# Antibody variants against an AMP-activated protein kinase glycogen-binding domain-containing protein

The target, an AMP-activated protein kinase glycogen-binding domain-containing protein from Verrucomicrobiota (possibly just one domain), whose residues carry no prefix: MKWNRLRRKNMKTKGEKVYTSFELKAPSAEEVMVCGDFTEWESKARRLRRLKSGLWKATLKLPRGDHQYRFKVDGMWLNDPSCSGQIDNGLGGLNSIVTVE

The starting antibody Fv, numbered sequentially along its heavy (H:) and light (L:) chains: VH: QVQLQQSGPDVVRPGVSVKISCKGSGYNFLSFTMHWVKQSHAKSLEWIGVIFPLVEEPKYNQKFKGKAAITVDKSSSTAYLELARLTSEDSAIYYCASISQDTGLIYWGQGTSVTVSS VL: DIVLTQSPATLSVTPGDSVSLSCRASQTIRNFLHWYQQKSHESPRLLIKYASTLVSGIPSRFSGSGSGTDFTLSINSVETEDFGMYFCQQTRNYPLTFGAGTKLELK

Folding the sequences together gives this model.
């Protein structure tokens, strides 16, 4: 098997990043962050941008696969209201899941 | 100790509306979600929707859009389900159910019977 | 919407029997399936979360298995207190949906 072919397959399957949108309707919020496995949780949390309508947005490039996350709204944790899939985070709480395909 | 207390039963005429309350106690209301579920006689449970009190955003089962309105009053830790233009098909038991985002624990209210008499 | 099909509709048993209740999803829901018991005139009671996780305080004679589209609730040595309705629920996608239920009754 050629080294370059195996490497290209692995990079396309495991390392391919796709633009992924995170949105939250929170017109009364002053700050919305997304925290997930892809931000090393709080340490590199991503700030969402508030639109005129009260919708908060950010777009991140994420590898394919499942990612766990939560929003932080004015310092309070919130699972993503737009999806029902949640998983036990091992700390007694629930994380939202996004599947990047 | 988490408790969900629902308002009492209603017997109403067709065409009017009702508003069911669900008061939570013994927990931080903002850290839970509040769901509403309908149970008709001889039918399975139907999910009406959920509200996230922290952001006051409801999500509805499309079947109940235009029929149901879910709201909260943060100051009283109370969620509401309003049902509009009632028909006999709306006769059911309505449950609130609350889920902790911090623990994953689920708590149910005692149910509220709504009877639409034609 | 994700349809959950429960079978059988009714299961008549004698205490001490072991039984299995089926729930089949119309598309994959991974392990986002919960099982509830509901006795007459009571609110639903969560037994199993995420297909196989026994809820604290539920007797160990209850167990759940399956993933994807096919799920099973098992009751080892049914007790008289177990008679009632059993519902499955998926939480993978909105709207959340329930099966029509299986009635467990005394033979």
């Amino acid at each position: 098997m050629k080294w370059n072919r195996l490497r290209r397959k692995n990079m396309k399957t495991k390392g391919e990043k796709v633009y992924t949108s995170f949105e939250l309707k929170a017109p009364s919020a002053e700050e919305v962050m997304v925290c997930g496995d892809f931000t090393e949780w709080e340490s590199k949390a991503r700030r969402l941008r508030r639109l005129k309508s009260g919708l908060w947005k950010a777009t991140l490039k994420l590898p394919r696969g499942d990612h766990q996350y939560r929003f932080k709204v004015d310092g309070m944790w919130l699972n993503d209201p737009s999806c029902s899939g949640q998983i036990d985070n091992g700390l007694g709480g629930l994380n939202s899941i996004v599947t990047v395909e | 100790q988490v408790q969900l207390q629902q308002s009492g039963p209603d017997v109403v005429r067709p065409g009017v509306s009702v508003k069911i309350s669900c008061k939570g106690s013994g927990y931080n209301f903002l850290s839970f979600t509040m769901h509403w579920v309908k149970q008709s006689h001889a039918k399975s449970l139907e999910w009406i929707g959920v509200i996230f009190p922290l952001v006051e955003e409801p999500k509805y089962n499309q079947k109940f859009k235009g029929k149901a309105a879910i709201t909260v009053d943060k100051s009283s830790s109370t969620a509401y389900l309003e049902l509009a233009r009632l028909t006999s098909e709306d006769s059911a038991i309505y449950y609130c159910a609350s889920i902790s985002q911090d623990t994953g624990l689920i708590y149910w209210g005692q149910g509220t019977s709504v009877t639409v008499s034609s | 919407d994700i349809v959950l099909t429960q079978s059988p509709a009714t299961l008549s048993v004698t205490p001490g029997d072991s039984v299995s209740l089926s729930c089949r999803a119309s598309q994959t829901i991974r392990n986002f399936l919960h099982w509830y018991q509901q006795k007459s005139h009571e609110s639903p009671r969560l037994l199993i979360k995420y297909a196989s996780t026994l809820v604290s305080g539920i007797p160990s004679r209850f167990s759940g298995s399956g993933s994807g589209t096919d799920f099973t609730l098992s009751i080892n040595s049914v007790e008289t207190e177990d008679f009632g309705m059993y519902f499955c629920q998926q939480t993978r996608n909105y709207p959340l949906t329930f099966g029509a239920g299986t009635k467990l009754e005394l033979k």

Every structure and binding change here is a computed prediction, unconfirmed by measurement.

## H:leucine 30 to phenylalanine, H:lysine 59 to tyrosine, H:aspartate 102 to asparagine, L:arginine 30 to glutamine

Q: True or false: compared with the starting template, these swaps change predicted binding very little.

A: False; it deteriorates, and the template stays. Neutral amides forfeit the salt bridges from H:Asp102 to Arg70 and L:Arg30 to Asp66. H:Phe30 loses Met76, while H:Tyr59 keeps Pro81 and adds Ser82. The lost charge pairs are plausible culprits, though no swap is isolated.

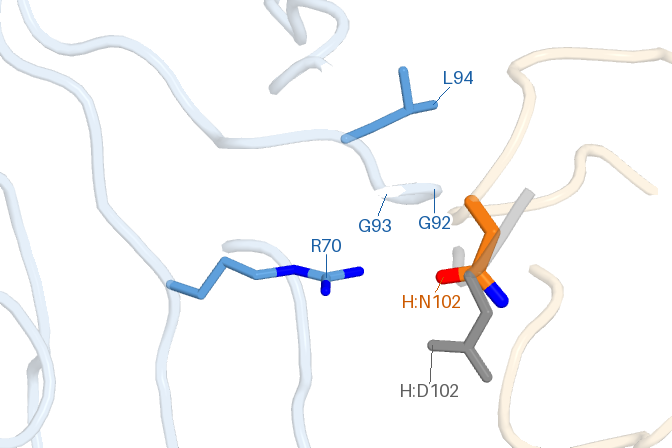
H:aspartate 102 to asparagine near Arg70, Gly93 and Leu94, with the old side chain gray, the new one orange and target residues blue. Throughout, dashed lines are the polar contacts of just the one model drawn; the text follows the consensus of the predictions, so the two can differ.

## H:glycine 104 to valine

Q: Real talk, is valine here bad news for predicted binding?

A: Yes, it suffers badly, so glycine stays. This CDR-H3 glycine only grazes Leu94, whereas valine packs against it. Since added contact doesn't help, the loop may need glycine's small size or backbone freedom.

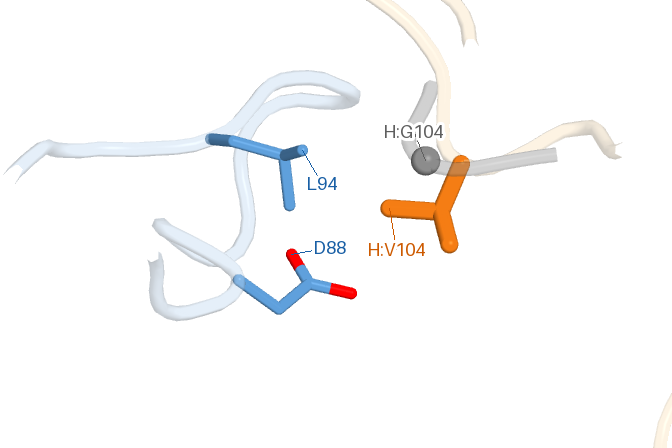
H:glycine 104 to valine near Asp88 and Leu94.

## H:leucine 54 to aspartate

Q: Does aspartate render the modelled binder less effective?

A: Yes, far less, and it is dropped. H:Leu54, in CDR-H2, rests against Met76 and Leu78, while the aspartate variant cannot be placed with confidence. Burying a charge against such greasy residues is probably costly.

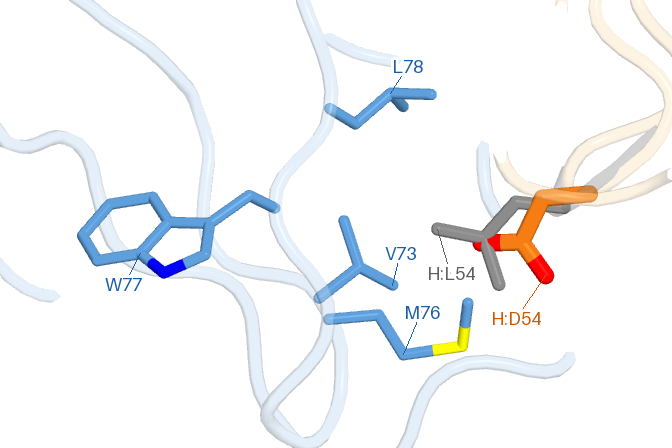
H:leucine 54 to aspartate near Met76 and Leu78.

## H:glycine 104 to isoleucine, L:arginine 30 to lysine, L:tyrosine 94 to arginine, L:leucine 96 to threonine

Q: True or false: this combination barely changes computed binding.

A: False; it falls sharply, and the template holds. L:Lys30 keeps the Asp66 salt bridge but loses the hydrogen bond to Thr99. L:Arg94 bonds to the backbone of Pro81 and Cys83 but packs less extensively than tyrosine. Neither H:Ile104 nor L:Thr96 makes steady contact, and CDR-H3 loses its bonds to Arg70, Gly93 and Leu94. Given valine's result, replacing the glycine is a likely contributor.

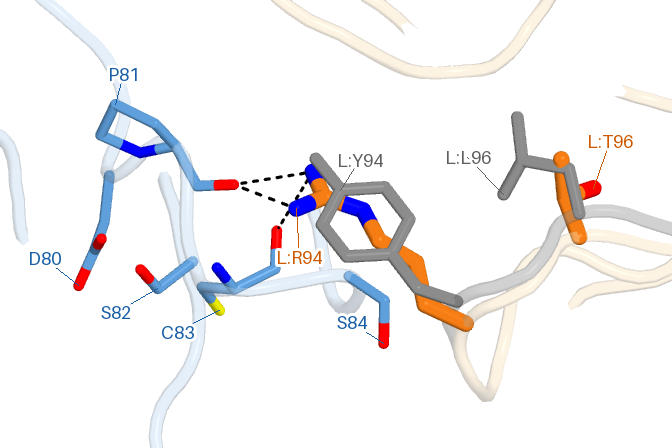
L:tyrosine 94 to arginine and L:leucine 96 to threonine near Pro81, Cys83 and Ser84.

## L:arginine 92 to tyrosine

Q: Is tyrosine bad news for expected binding?

A: No, it's neutral news, and the template is unchanged. This CDR-L3 position bonds to Ser84 through its backbone, which tyrosine preserves. New contacts elsewhere, including a salt bridge from L:Lys49 to Asp88, bring no clear predicted gain.

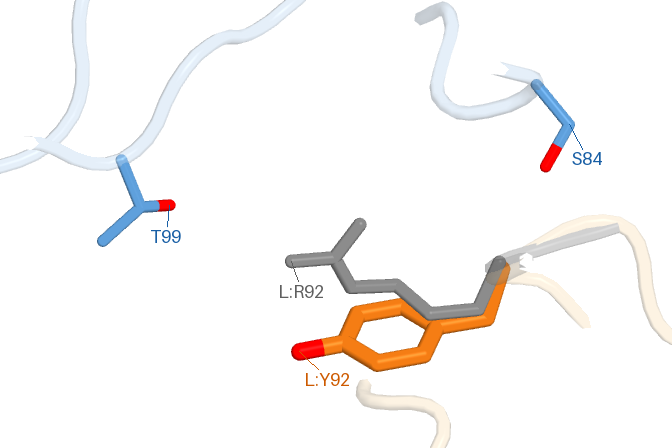
L:arginine 92 to tyrosine near Ser84 and Thr99.

## L:phenylalanine 32 to asparagine

Q: Does asparagine make the binder less effective in the model?

A: No, more effective, and this becomes the template. The CDR-L1 phenylalanine packs against Gly85, Gln86 and Ile97. Asparagine instead hydrogen-bonds to Gln86's backbone, and L:Arg92 gains a backbone bond with Gly85. A small amide seems to suit this exposed target backbone better than a ring does.

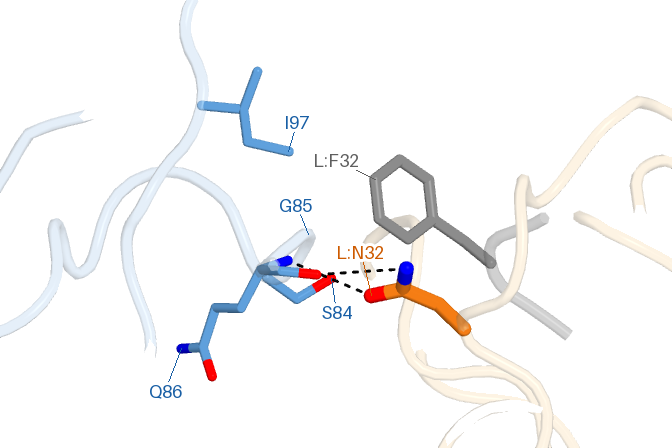
L:phenylalanine 32 to asparagine near Gly85, Gln86 and Ile97.

## H:valine 55 to leucine

Q: True or false: leucine leaves predicted binding much as it was.

A: False; it weakens, so valine remains. Both residues touch Val73 and Leu78, but leucine trades Ala26 for Leu24, and neighboring H:Leu54 loses Leu78. Although CDR-H3 gains backbone bonds, the longer side chain may unsettle this hydrophobic cluster.

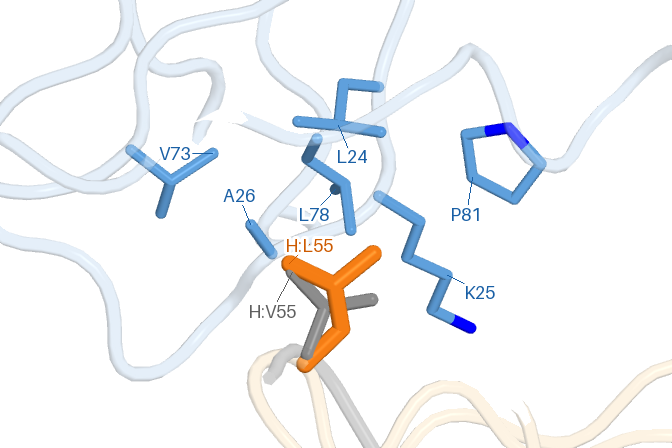
H:valine 55 to leucine near Leu24, Ala26, Val73 and Leu78.

## H:leucine 30 to phenylalanine, H:serine 100 to asparagine, H:aspartate 102 to serine, L:tyrosine 50 to lysine

Q: Real talk, are these swaps bad news for modelled binding?

A: Yes, it suffers heavily, and none is kept. H:Ser102 retains the backbone bond with Gly93 but cannot form the Arg70 salt bridge. Packing on Met76 and Leu94 fades with H:Phe30 and L:Lys50, respectively, while H:Asn100 merely grazes Leu94, as serine did. Blame can't be apportioned, but losing Arg70 echoes the first variant.

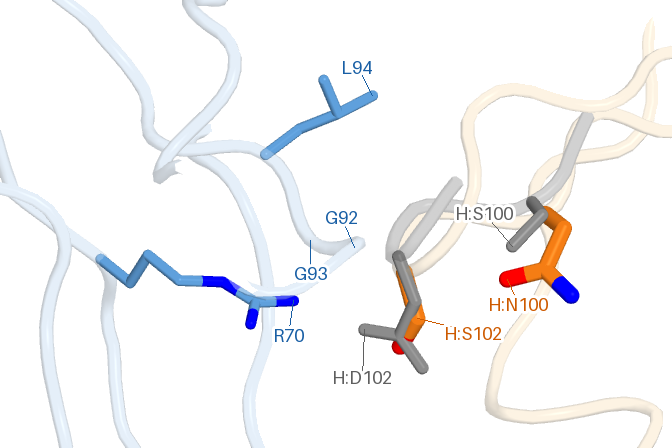
H:aspartate 102 to serine and H:serine 100 to asparagine near Arg70, Gly93 and Leu94.

## H:phenylalanine 52 to valine

Q: Does valine reduce the binder's predicted effectiveness?

A: Yes, so phenylalanine stays. Its CDR-H2 ring spans Leu78 and Pro81, whereas valine reaches only Leu78. H:Val55 also loses Leu78, and L:Asn32 loses its Gln86 bond, suggesting that the ring helps seat the wider interface.

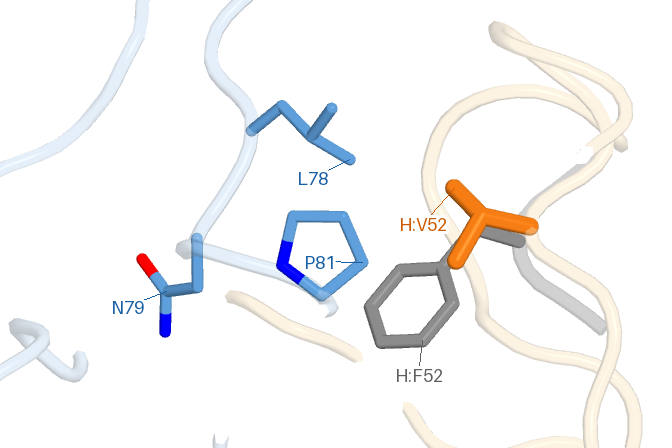
H:phenylalanine 52 to valine near Leu78 and Pro81.

## L:arginine 92 to tryptophan

Q: True or false: tryptophan changes computed binding very little.

A: False; it improves, giving a new template. Tryptophan keeps the backbone bonds to Ser84 and Gly85 and adds packing on Gly85 and Ile97. Elsewhere, L:Tyr50 gains a bond to Gln86 and L:Arg30 loses Thr99. The broad indole may cover surface that tyrosine missed, though tyrosine was tried with L:Phe32 still present.

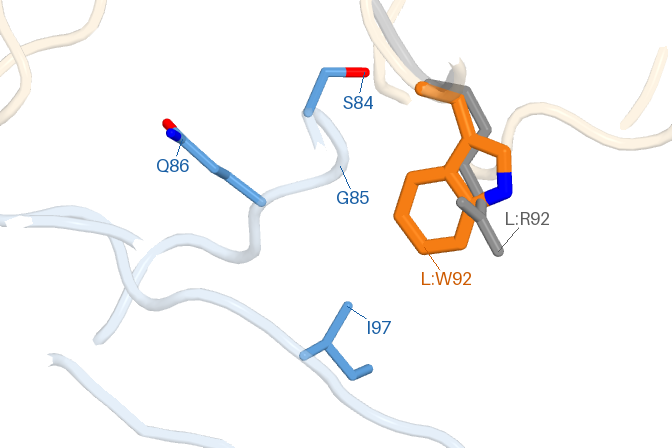
L:arginine 92 to tryptophan near Ser84, Gly85 and Ile97.

## H:isoleucine 106 to leucine

Q: Is leucine bad news for predicted binding?

A: No, it's neutral, and the template stands. Neither isomer makes steady target contact from this CDR-H3 position, and hydrogen bonds elsewhere shift without clear consequence.

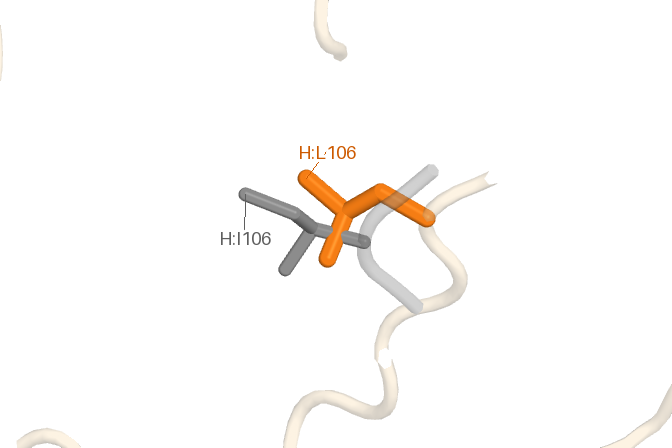
H:isoleucine 106 to leucine, with no target residue close enough to show.

## H:threonine 103 to serine

Q: Does serine render the modelled binder less effective?

A: No; about equally effective, so the template stays. Both residues only brush Gly92 and Leu94, suggesting that threonine's methyl group does little here.

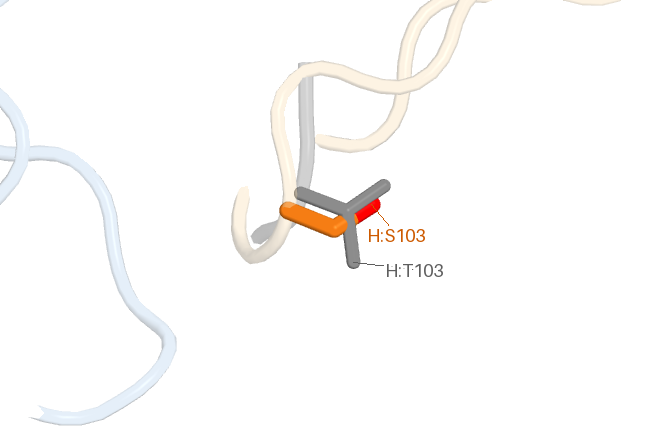
H:threonine 103 to serine, with no target residue near enough to draw.

## H:leucine 105 to glutamate

Q: True or false: glutamate hardly alters expected binding.

A: True, and the template is retained. Neither side chain engages the target steadily, which probably explains why this CDR-H3 position tolerates a charge when H:Leu54's does not.

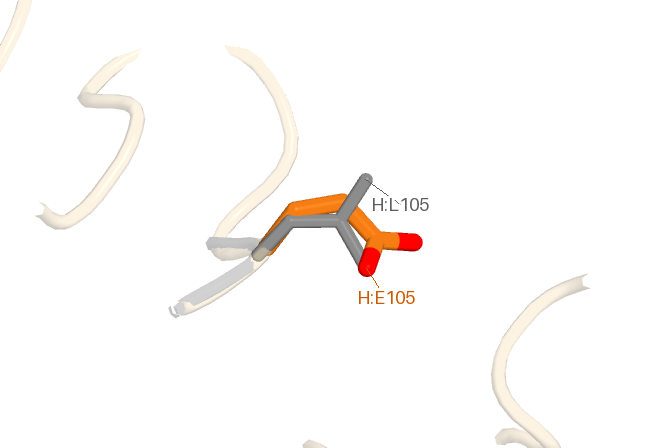
H:leucine 105 to glutamate, with no target residue close enough to appear.

## H:glutamate 57 to threonine, L:asparagine 32 to phenylalanine, L:tryptophan 92 to arginine, L:asparagine 93 to tyrosine

Q: Real talk, is this set bad news for computed binding?

A: Yes, it drops steeply, and the set is discarded. L:Phe32 and L:Arg92 undo the earlier gains, removing asparagine's Gln86 bond, the backbone bond with Gly85 and tryptophan's packing. These reversals probably explain much of the fall. H:Thr57 bonds to Lys25's backbone and L:Tyr93 keeps the Ser84 bond, but their own effects are unresolved.

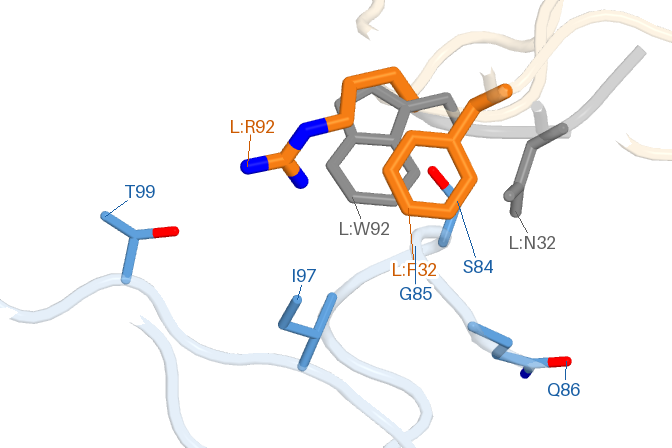
L:tryptophan 92 to arginine and L:asparagine 32 to phenylalanine near Gly85, Gln86 and Ile97.

## L:tyrosine 50 to leucine

Q: Does leucine make the binder less effective in the model?

A: No; it is about as effective, and tyrosine stays. This CDR-L2 tyrosine bonds to Gln86 and packs on Leu94, while leucine just skims Leu94. Those contacts appear dispensable.

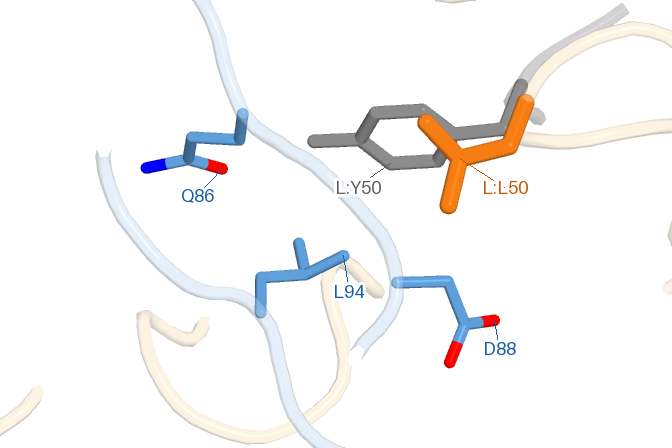
L:tyrosine 50 to leucine near Gln86 and Leu94.

## L:isoleucine 29 to valine

Q: True or false: valine makes little difference to predicted binding.

A: True, so the template carries on. Neither residue touches the target steadily from this CDR-L1 position, and a new backbone bond between H:Gln101 and Leu94 brings no evident benefit.

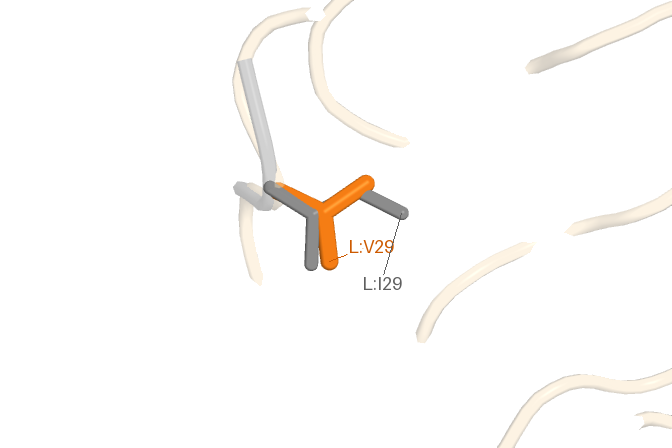
L:isoleucine 29 to valine, with no target residue near enough to show.

## H:glutamate 57 to isoleucine

Q: Is isoleucine bad news for modelled binding?

A: No, it's neutral, leaving the template as is. The CDR-H2 glutamate lies against Lys25 without forming a salt bridge, and isoleucine packs there too. The charge seems unnecessary.

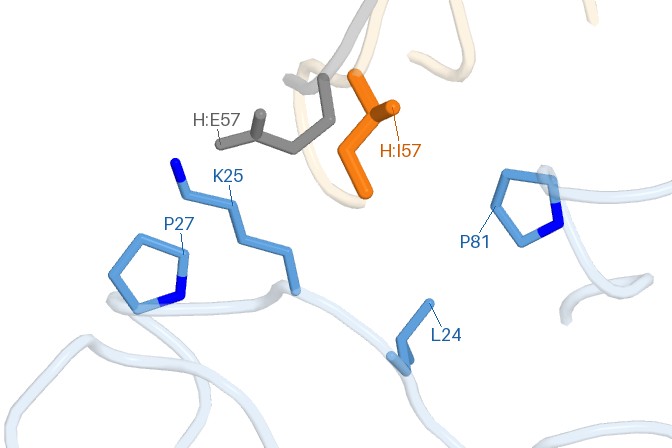
H:glutamate 57 to isoleucine near Lys25 and Pro81.

## H:glutamate 57 to leucine, H:threonine 103 to serine, H:leucine 105 to glutamate, H:isoleucine 106 to leucine

Q: Do these swaps render the binder less effective, as predicted?

A: No, they are predicted to make it more effective, and all are kept. H:Leu57 packs on Pro81 instead of Lys25, a sensible pairing of nonpolar groups. The other swaps add no contacts and were each neutral alone. That makes leucine a tempting explanation, but it was never tried alone, and small effects could add up.

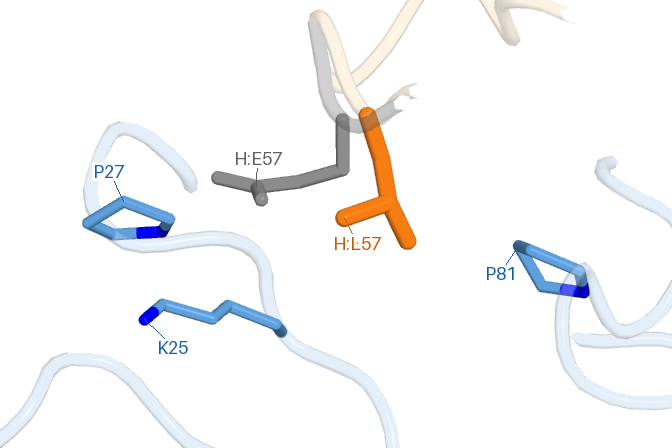
H:glutamate 57 to leucine near Lys25 and Pro81.

## What this target wants

That last variant is the overall best, with a confidently modelled interface and far better predicted binding than the start. It carries L:Asn32, L:Trp92, H:Leu57, H:Ser103, H:Glu105 and H:Leu106.

Its sequence: VH: QVQLQQSGPDVVRPGVSVKISCKGSGYNFLSFTMHWVKQSHAKSLEWIGVIFPLVELPKYNQKFKGKAAITVDKSSSTAYLELARLTSEDSAIYYCASISQDSGELYWGQGTSVTVSS VL: DIVLTQSPATLSVTPGDSVSLSCRASQTIRNNLHWYQQKSHESPRLLIKYASTLVSGIPSRFSGSGSGTDFTLSINSVETEDFGMYFCQQTWNYPLTFGAGTKLELK

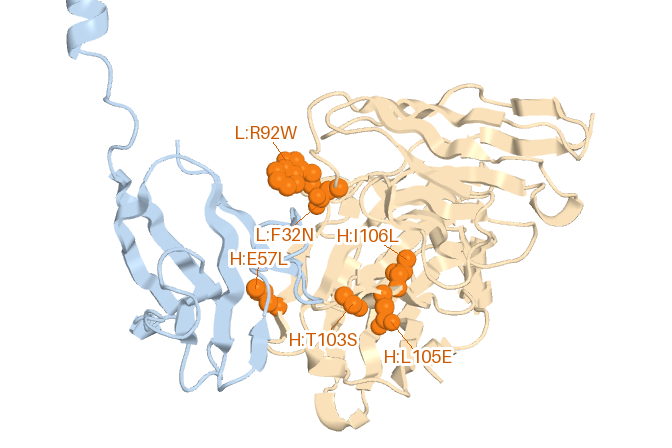
The final complex, with the target pale blue, the binder pale orange and side chains that differ from the start as orange spheres.

The predictions favor a fitted hydrophobic CDR-H2 over Val73, Met76, Leu78 and Pro81: a ring at H:Phe52, a nonpolar H:Leu54, a compact H:Val55 and possibly H:Leu57. Along Ser84 to Gln86, they favor backbone hydrogen bonds from CDR-L3, a small amide at L:Asn32 and a broad aromatic at L:Trp92 reaching Ile97.

They also support keeping H:Asp102 opposite Arg70, L:Arg30 opposite Asp66 and L:Tyr94 along Pro81 to Ser84, although these were only changed in combinations. They disfavor branched side chains replacing H:Gly104, aspartate replacing H:Leu54, shrinking H:Phe52 and enlarging H:Val55.